# Shaping an antibody against an L-PSP-like protein

The target is an endoribonuclease L-PSP/chorismate mutase-like protein from Hypocreales.

Target sequence: MSSKQPVNRANFSSPLFSEAIIHNGLVYCSGKIGKDPKTGKLVGDDVAEQTKAALNLLASVLQAAGSDLTKMLKCNIFLTNMSDFAAMNAAYTAIVPDPKPARICVSVSDLGLGAKIEIDCIAIVQDAGYD

Starting antibody Fv, with heavy (H:) and light (L:) chains each numbered sequentially: VH: EVQLVQSGAEVKKPGESLRISCKGSGYDALVPEIEWVRQMPGKGLEWMGDIDYLLDKATYSPSFQGHVTISADKSISTAYLQWSSLKASDTAMYYCARLVEIRGKYYAYWGQGTLVTVSS VL: DIVMTQTPLSLPVTPGEPASISCKSSQSLYNKYNNKNYLTWYLQKPGQSPQLLIYWRPNRASGVPDRFSGSGSGTDFTLKISRVEAEDVGVYYCQNIGSPPPTFGQGTKLEIK

Backbone model:
């Protein structure tokens, strides 16, 4: 039985969690809010821009795991306001390739940094070979 | 296999515009960041900036901010480096690169370079 | 920006002898949570694009001979070549890859004397 493998990008540092874990041909990604990867701040107040940024961060973590957005199986979406649902979906469908993963979208009372959206995912890792 | 193929050498005069290209293959265009690196004749490597295809957003080294434009057309997996008005000091070799960590290993893919010569 | 300082800038060597190149960063490149030093070494052979030699200090890139090794941690890093061969001629660069922007050292030109 293989042990779980952490995936953390160069600029990620946390005593609390890994950016992702690989086990048994799957990668389990931690949630991402819509940060600009260069500044570390929210990209802005627009949920569509935050959705693009969150998906970009997930795509970067998936790449580090040997996966990509086309291999997502499940996507969890958390909004602070369901009135943003349509704008989020427009950005999401423009970025996430077909076939779309299984998905849930729910509202929550608060997210880090006052973000409007947080997204996590589970994806296939095609090369599951380990030492 | 990841490959980066750059446009051919250019000979230009000061004040002319120029756009050089870097076409990639063997990777998912939805994710890639492409870096640009300058090497002046007889000098070292200088990081110029990068482009994130998904965000369509360039980041520049302070030394190059406002002097070049970095852009991309993700539909054809191509990054661009552009000058609106060349100077003789822009004479250099320009490389594109894809520098990426995958599963604990680091990979560096470099284009073959584009020699730009600017002379009066 | 993190300044990467290489010494020496010119390194003439006799074939078969060892060589050593130092790289110092102005800030630590060590990440304690994943135990990695975010530095790479490149060789640029005459007329060629840079090629990756070493990443995160101890790891050799695919196809790189075991006579190349990296050591050091934090702010002080060393590239060693145990026995220099004629094909090792070129310019060696270290690069910060831990903190944007990803700055290069000035380069060390290795020549056969």
């Amino acid at each position: 039985m293989s042990s779980k493998q952490p995936v953390n990008r160069a600029n990620f540092s946390s005593p609390l969690f890994s950016e992702a874990i690989i086990h048994n041909g799957l990668v389990y990604c931690s949630g991402k809010i819509g940060k600009d990867p260069k500044t570390g701040k929210l990209v802005g107040d627009d949920v569509a821009e935050q959705t693009k940024a969150a998906l970009n961060l997930l795509a970067s973590v998936l790449q580090a795991a040997g996966s990509d957005l086309t291999k997502m199986l499940k996507c969890n979406i958390f909004l602070t306001n369901m009135s943003d649902f349509a704008a989020m979906n427009a950005a999401y469908t423009a970025i996430v390739p077909d076939p779309k993963p299984a998905r849930i979208c729910v509202s929550v009372s608060d997210l880090g940094l006052g973000a409007k959206i947080e997204i996590d995912c589970i994806a296939i890792v095609q090369d599951a070979g380990y030492d | 296999e990841v490959q980066l193929v750059q446009s051919g050498a250019e000979v230009k005069k000061p004040g002319e515009s120029l756009r050089i290209s870097c076409k990639g293959s063997g990777y998912d265009a939805l994710v890639p960041e492409i870096e640009w690196v300058r090497q002046m004749p007889g000098k070292g490597l200088e990081w110029m900036g990068d482009i994130d295809y998904l965000l369509d957003k360039a980041t520049y080294s302070p030394s190059f901010q406002g002097h070049v434009t970095i852009s991309a057309d993700k539909s054809i997996s191509t990054a661009y480096l552009q000058w609106s008005s060349l100077k003789a000091s822009d004479t250099a070799m320009y490389y594109c690169a894809r520098l990426v960590e995958i599963r604990g290993k680091y990979y560096a893919y470099w284009g073959q370079g584009t020699l730009v010569t600017v002379s009066s | 920006d993190i300044v990467m300082t290489q010494t020496p800038l010119s390194l003439p060597v006799t074939p078969g002898e060892p060589a050593s190149i130092s790289c110092k960063s102005s800030q630590s490149l060590y990440n304690k949570y994943n135990n990695k030093n975010y530095l790479t070494w490149y060789l640029q052979k005459p007329g060629q694009s840079p090629q990756l030699l070493i990443y995160w200090r101890p790891n050799r890139a695919s196809g790189v001979p075991d006579r190349f090794s990296g050591s050091g941690s934090g702010t002080d890093f060393t590239l060693k070549i145990s026995r220099v061969e004629a094909e090792d001629v070129g310019v060696y660069y270290c690069q910060n890859i831990g903190s944007p922007p990803p700055t290069f050292g000035q380069g060390t030109k290795l020549e056969i004397k």

All structures here are computed, and every effect on binding is an estimate that no experiment has tested.

## The light-chain loops and CDR-H3

Round 1 puts leucine in place of both L:Asn34 and L:Pro100, and predicted binding gets worse. The original residues, in CDR-L1 and CDR-L3, only graze the target's Asn8 and Asn11, respectively. Leucines may be poor company for those polar side chains, but the variant has no reliable pose to confirm it. The starting design remains the current lead.

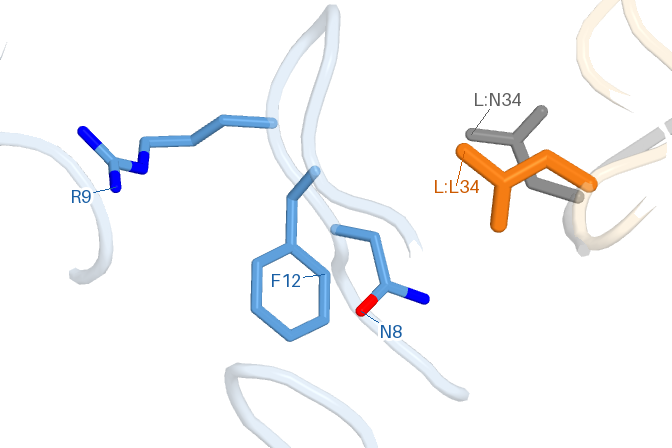
Leucine in place of L:Asn34 near target Asn8, Arg9 and Phe12, with the old side chain gray, the new one orange and the target's residues blue. Only one of the repeated predictions is pictured each time, with dashes for its possible hydrogen bonds; the discussion ignores those that don't recur across predictions.

Introduced into the current lead in round 2, histidine in place of H:Arg98 and phenylalanine in place of H:Arg103 produce a loss in predicted binding. Both arginines belong to CDR-H3. H:Arg98 hydrogen-bonds to target Gln63, while H:Arg103 bonds to target Gln5 and the backbones of Ala64 and Asp127, and lies against Ala65, Gly66 and Val125.

Neither ring has arginine's polar reach, but the variant cannot be placed with confidence, so the cause stays open. Both changes are dropped.

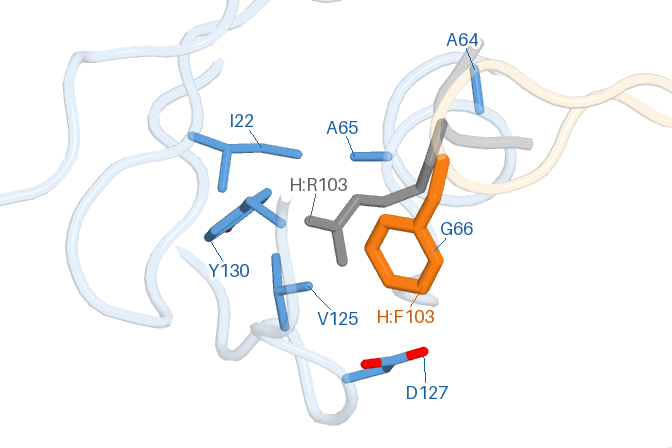
Phenylalanine in place of H:Arg103, laid onto the earlier design's pose, with target residues including Ala64, Ala65, Gly66 and Asp127.

In round 3, predicted affinity for the variant with valine in place of H:Ile102 and serine in place of L:Asn34 goes up. The isoleucine only brushes target Gln63, Ala64 and Gly66, whereas the smaller valine rests against target Tyr130, joined by H:Tyr107 and H:Tyr109. L:Ser34 makes no lasting contact.

A nonpolar and aromatic cluster around the target's tyrosine is a plausible source of the gain, though neither change is tested alone. This variant becomes the current lead.

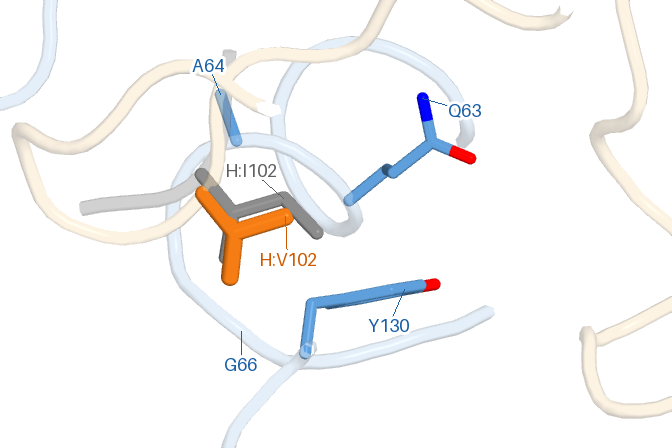
Valine in place of H:Ile102, with target Gln63, Ala64, Gly66 and Tyr130.

When it comes to round 4, with leucine in place of H:Arg103 and lysine in place of L:Tyr33, predicted binding gets much worse. Leucine cannot make the arginine's side-chain hydrogen bond to target Gln5, and lysine lacks the flat ring that L:Tyr33 lays along target Ser13, Ser14 and Pro15. No dependable pose emerges, and the two effects cannot be separated. The current lead stands.

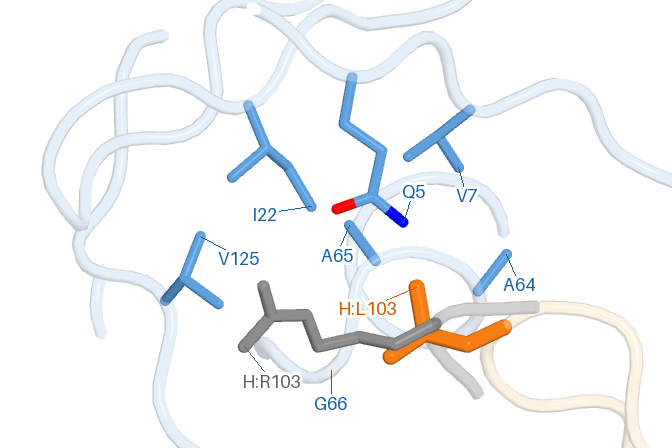
Leucine in place of H:Arg103, with target residues including Gln5, Ala64, Ala65 and Val125.

Round 5 introduces serine in place of H:Leu54, valine in place of H:Tyr109 and phenylalanine in place of L:Tyr38, producing a large loss in predicted binding. In the current lead, H:Leu54 of CDR-H2 sits against target Asn56 and Ile95, H:Tyr109 against target Tyr130, and L:Tyr38 against target Ala10.

Both heavy-chain changes remove packing surface, which could explain the loss, although the variant's placement is too uncertain to tell. None of the changes is kept.

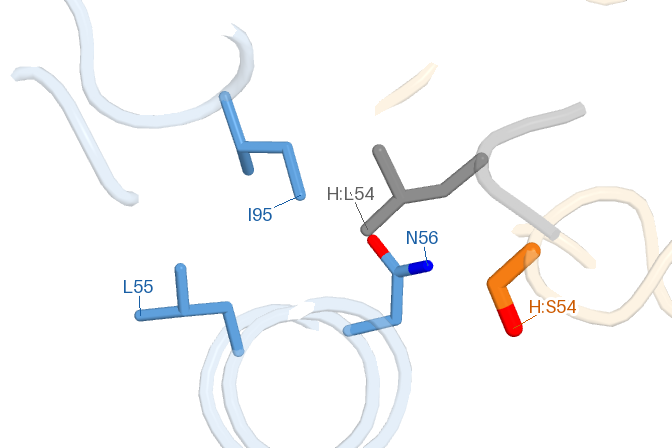
Serine in place of H:Leu54, with target Leu55, Asn56 and Ile95.

Predicted affinity for the round 6 variant, with arginine in place of H:Tyr109 and proline in place of L:Tyr33, goes down. The changes remove aromatic rings from beside target Tyr130 and the target's Ser13 to Pro15 stretch, and proline may also constrain CDR-L1. Without a trustworthy pose, these are only possible causes. The round 3 design remains the current lead.

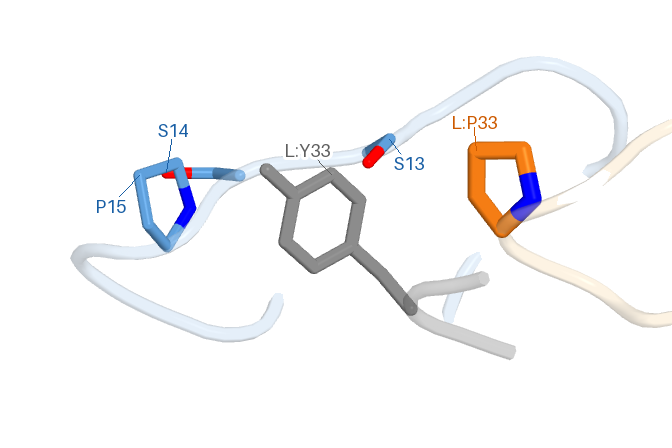
Proline in place of L:Tyr33, with target Ser13, Ser14 and Pro15.

## The heavy chain along the target's Asn56 and Gln63

Round 7 brings methionine in place of H:Leu30, asparagine in place of H:Asp52 and isoleucine in place of H:Leu54, and modelled binding gets better. In CDR-H1, H:Met30 keeps the leucine's contact with target Pro97 but not Leu69. H:Asn52 preserves the hydrogen bond to target Asn56 without a negative charge, and H:Ile54 still meets target Asn56 and Ile95.

Elsewhere, H:Arg103 trades target Gly66 for Ile22, H:Leu55 leaves target Ala53, and H:Asp50 loses its salt bridge to target Lys38. The contacts offer no clear reason for the gain. All three changes enter the current lead.

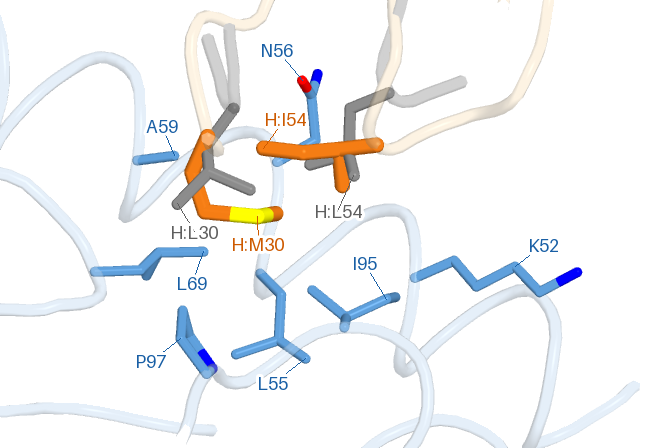
Isoleucine in place of H:Leu54 and methionine in place of H:Leu30, with target residues including Asn56, Leu69, Ile95 and Pro97.

Added in round 8, lysine in place of H:Arg98 and leucine in place of H:Val102 produce little net change in predicted binding. Lysine keeps the charge but loses the arginine's hydrogen bonds to target Gln63 and Tyr130. Leucine touches that tyrosine just as valine does.

The H:Asp50 salt bridge returns and H:Leu55 reaches target Pro37 and Ala53, while some packing on target Gln63, Ile22 and Ser13 disappears. These shifts may roughly cancel, and the current lead is unchanged.

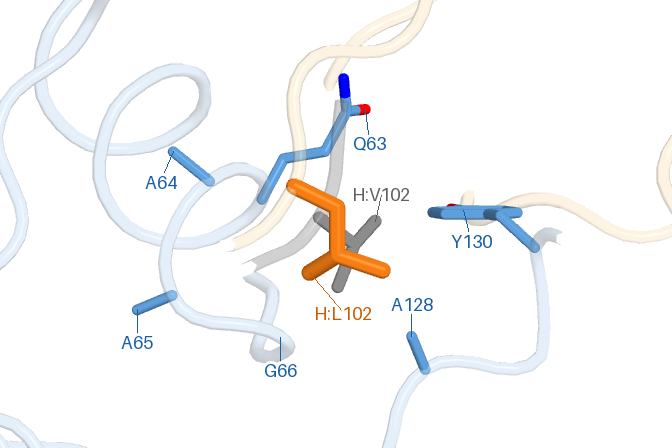
Leucine in place of H:Val102, with target Gln63 to Gly66, Ala128 and Tyr130.

## Around the target's Ala10 loop

In round 9, predicted affinity with phenylalanine in place of L:Tyr38 and valine in place of L:Pro100 goes up. Without its hydroxyl, the ring touches target Asn11 as well as Ala10. L:Val100 leans on target Lys38, where the proline has no stable contact.

H:Glu101 now lies against target Arg9 and hydrogen-bonds to the backbone of Ala10. H:Leu55 regains target Ala53, although H:Arg98 loses its bond to target Gln63. A closer fit to the target's loops may be what helps, and both changes are carried forward.

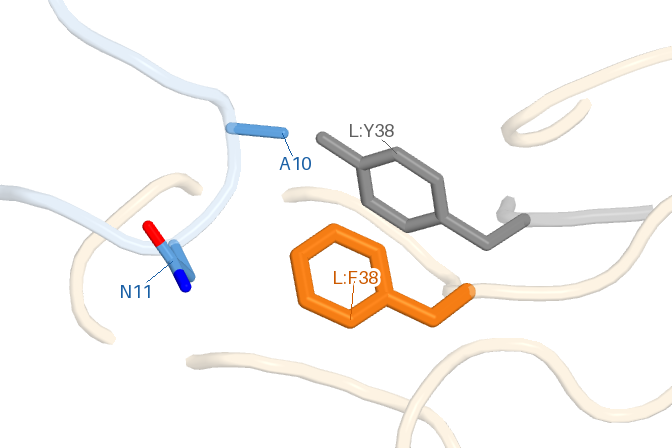
Phenylalanine in place of L:Tyr38, with target Ala10 and Asn11.

As for round 10, with serine in place of H:Asn52 and methionine in place of H:Glu101, computed binding gets worse. Serine still hydrogen-bonds to target Asn56. Methionine still covers target Arg9 and Ala10, but the glutamate's bond to the Ala10 backbone is gone. L:Ser34, which by now bonds to that backbone too, lets go, and L:Lys36 loses its contact with the same alanine.

This suggests that the loop needs polar partners as well as packing, though the serine change may also contribute. Neither change is kept.

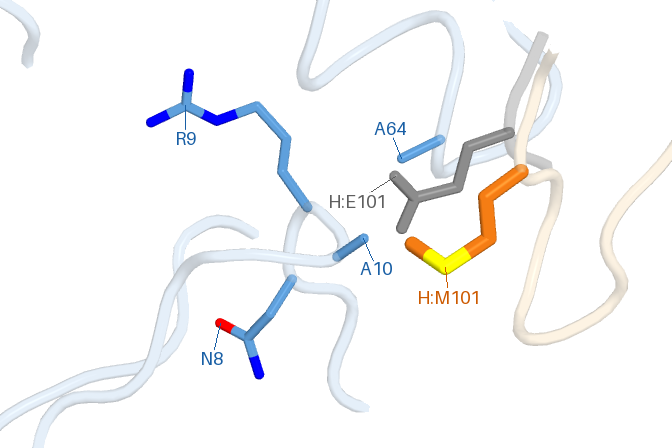
Methionine in place of H:Glu101, with target Asn8, Arg9, Ala10 and Ala64.

## The target's helix end and C-terminal tail

Introduced in round 11, leucine in place of both H:Pro32 and H:Arg103 produces a gain in predicted binding. The proline only skims target Asn56 and Gln63, while H:Leu32 settles onto Ala59 and Gln63, a turn apart on the target's helix. H:Leu103 keeps the backbone-to-backbone bond with target Ala64 and the packing on Ala65, but gives up the arginine's bond to the Ala65 backbone and its salt bridge with target Asp127. A hydrogen bond from H:Thr59 to target Lys38 also goes, as does some packing on target Arg9 and Ala10.

Better coverage of the helix may outweigh these losses, and the pair joins the current lead. Since round 4 also includes H:Leu103, suspicion there shifts toward lysine in place of L:Tyr33, although the surrounding sequences differ.

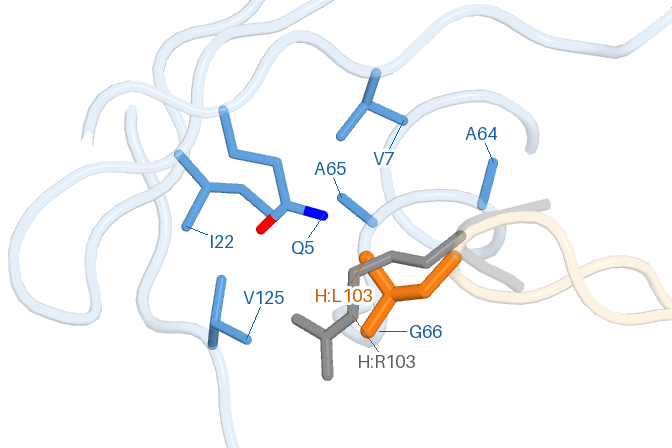
Leucine in place of H:Arg103, with target residues including Ile22, Ala64, Ala65 and Gly66.

Predicted affinity for the round 12 variant, with phenylalanine in place of H:Asp28 and arginine in place of H:Val102, stays about the same. The aspartate's hydrogen bond to target Tyr130 gives way to a glancing contact between the phenylalanine and target Asp131. H:Arg102 also leaves Tyr130, instead bonding to the backbones of target Gly66 and Gln126 and forming a salt bridge with Asp127.

These bonds, with added packing elsewhere, may only repay what is lost around the tyrosine. The current lead stays.

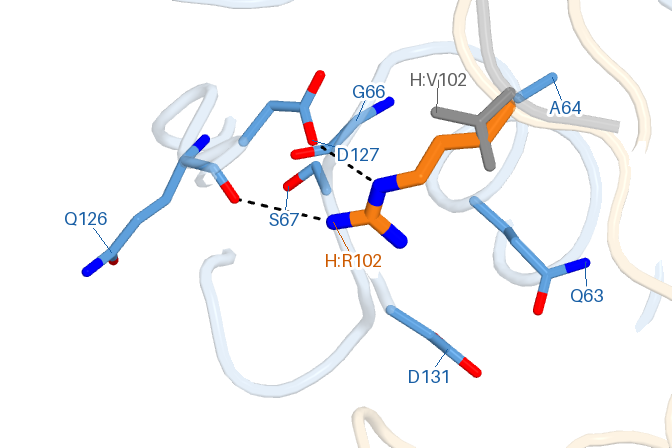
Arginine in place of H:Val102, with target residues including Gly66, Gln126 and Asp127.

With leucine in place of H:Tyr107 and valine in place of L:Ser62 in round 13, expected binding stays roughly where it was. H:Tyr107 touches target Tyr130 and Asp131, and the leucine holds on to neither. In CDR-L2, neither the serine nor the valine consistently reaches the target.

Packing returns between H:Glu101 and target Arg9, and between L:Lys36 and target Ala10. Perhaps that compensates, or perhaps H:Tyr107 contributes little. The changes are set aside.

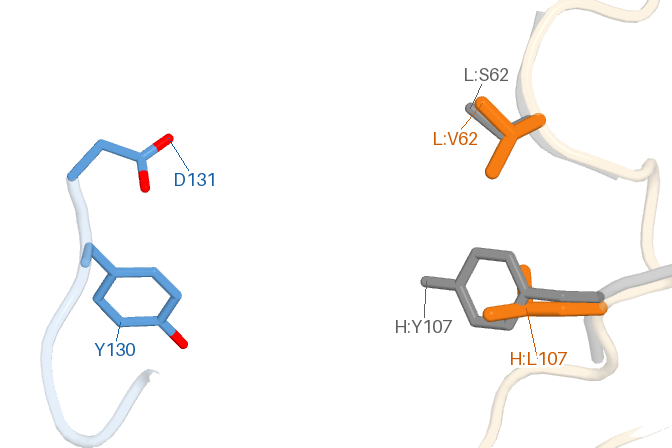
Leucine in place of H:Tyr107 and valine in place of L:Ser62, with target Tyr130 and Asp131.

## CDR-H2 and the CDR3 loops

In round 14, phenylalanine in place of H:Ile54 and tyrosine in place of H:Leu103 produce a large loss in predicted binding. Both rings keep the earlier contacts and add more. H:Phe54 reaches target Leu55 and Leu69, while H:Tyr103 touches target Gly66 and bonds to the Ala65 backbone. The H:Asp50 salt bridge also returns, but H:Leu32 comes away from target Gln63.

The contacts alone do not explain so large a loss. One possibility is that the bulky rings strain the fit. Both are dropped.

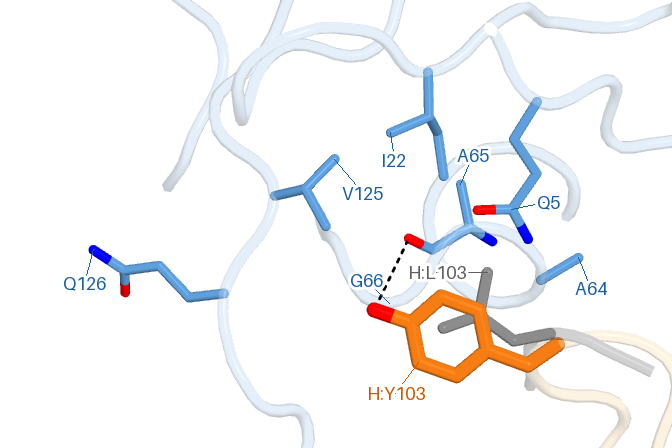
Tyrosine in place of H:Leu103, with target residues including Ala64, Ala65 and Gly66.

In round 15, predicted affinity with phenylalanine in place of H:Tyr53 and histidine in place of L:Pro101 goes up. Neither position keeps in contact with the target, before or after. Elsewhere, H:Asp50 regains its salt bridge with target Lys38, H:Leu55 meets target Pro37, and the framework residue H:Lys74 bonds to the backbone of target Ala94. The effect is presumably indirect, perhaps through loop shape. Both changes are kept.

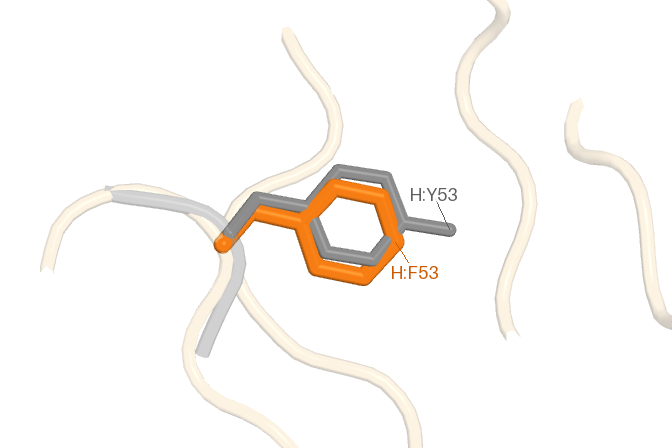
Phenylalanine in place of H:Tyr53, with no target residue close enough to be drawn.

## The whole interface

The round 15 design is the best overall, with a confidently modelled interface and far better predicted binding than the start. Its heavy-chain changes are H:Met30, H:Leu32, H:Asn52, H:Phe53, H:Ile54, H:Val102 and H:Leu103. Its light-chain changes are L:Ser34, L:Phe38, L:Val100 and L:His101.

Final sequence: VH: EVQLVQSGAEVKKPGESLRISCKGSGYDAMVLEIEWVRQMPGKGLEWMGDINFILDKATYSPSFQGHVTISADKSISTAYLQWSSLKASDTAMYYCARLVEVLGKYYAYWGQGTLVTVSS VL: DIVMTQTPLSLPVTPGEPASISCKSSQSLYNKYSNKNFLTWYLQKPGQSPQLLIYWRPNRASGVPDRFSGSGSGTDFTLKISRVEAEDVGVYYCQNIGSVHPTFGQGTKLEIK

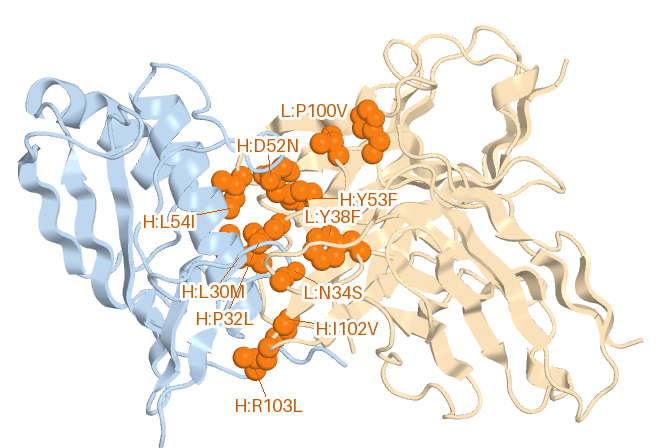
The whole final complex, with the target pale blue, the binder pale orange and the side chains that differ from the start as orange spheres.

Because every round combines changes, preferences at single positions are inferences. Along the target's Asn56 to Ala65 helix, the predictions favor medium-sized aliphatic side chains: H:Leu32 on Ala59 and Gln63, H:Ile54 on Asn56 and nearby Ile95, and H:Leu103 on Ala65. Hydrogen bonds accompany them, from H:Asn52 to target Asn56, H:Arg98 to target Gln63, and the H:Leu103 backbone to target Ala64.

Around target Tyr130, they favor a nonpolar and aromatic cluster that includes H:Val100, H:Val102 and H:Tyr109, with H:Tyr107 apparently replaceable. At the target's Ala10 loop, they favor the ring of L:Phe38 alongside polar partners for the backbone, H:Glu101 and L:Ser34. The target's Asp36 and Lys38 are met by opposite charges, H:Lys57 and H:Asp50, with L:Val100 against the target's lysine.

The predictions disfavor combinations that put aromatic rings at H:103, serine or phenylalanine at H:54 or methionine at H:101, and those that remove L:Tyr33 or H:Tyr109. Extra contacts alone do not ensure a predicted gain. The favored pattern is moderate nonpolar bulk on the helix, with hydrogen-bonding partners kept for the loops around it.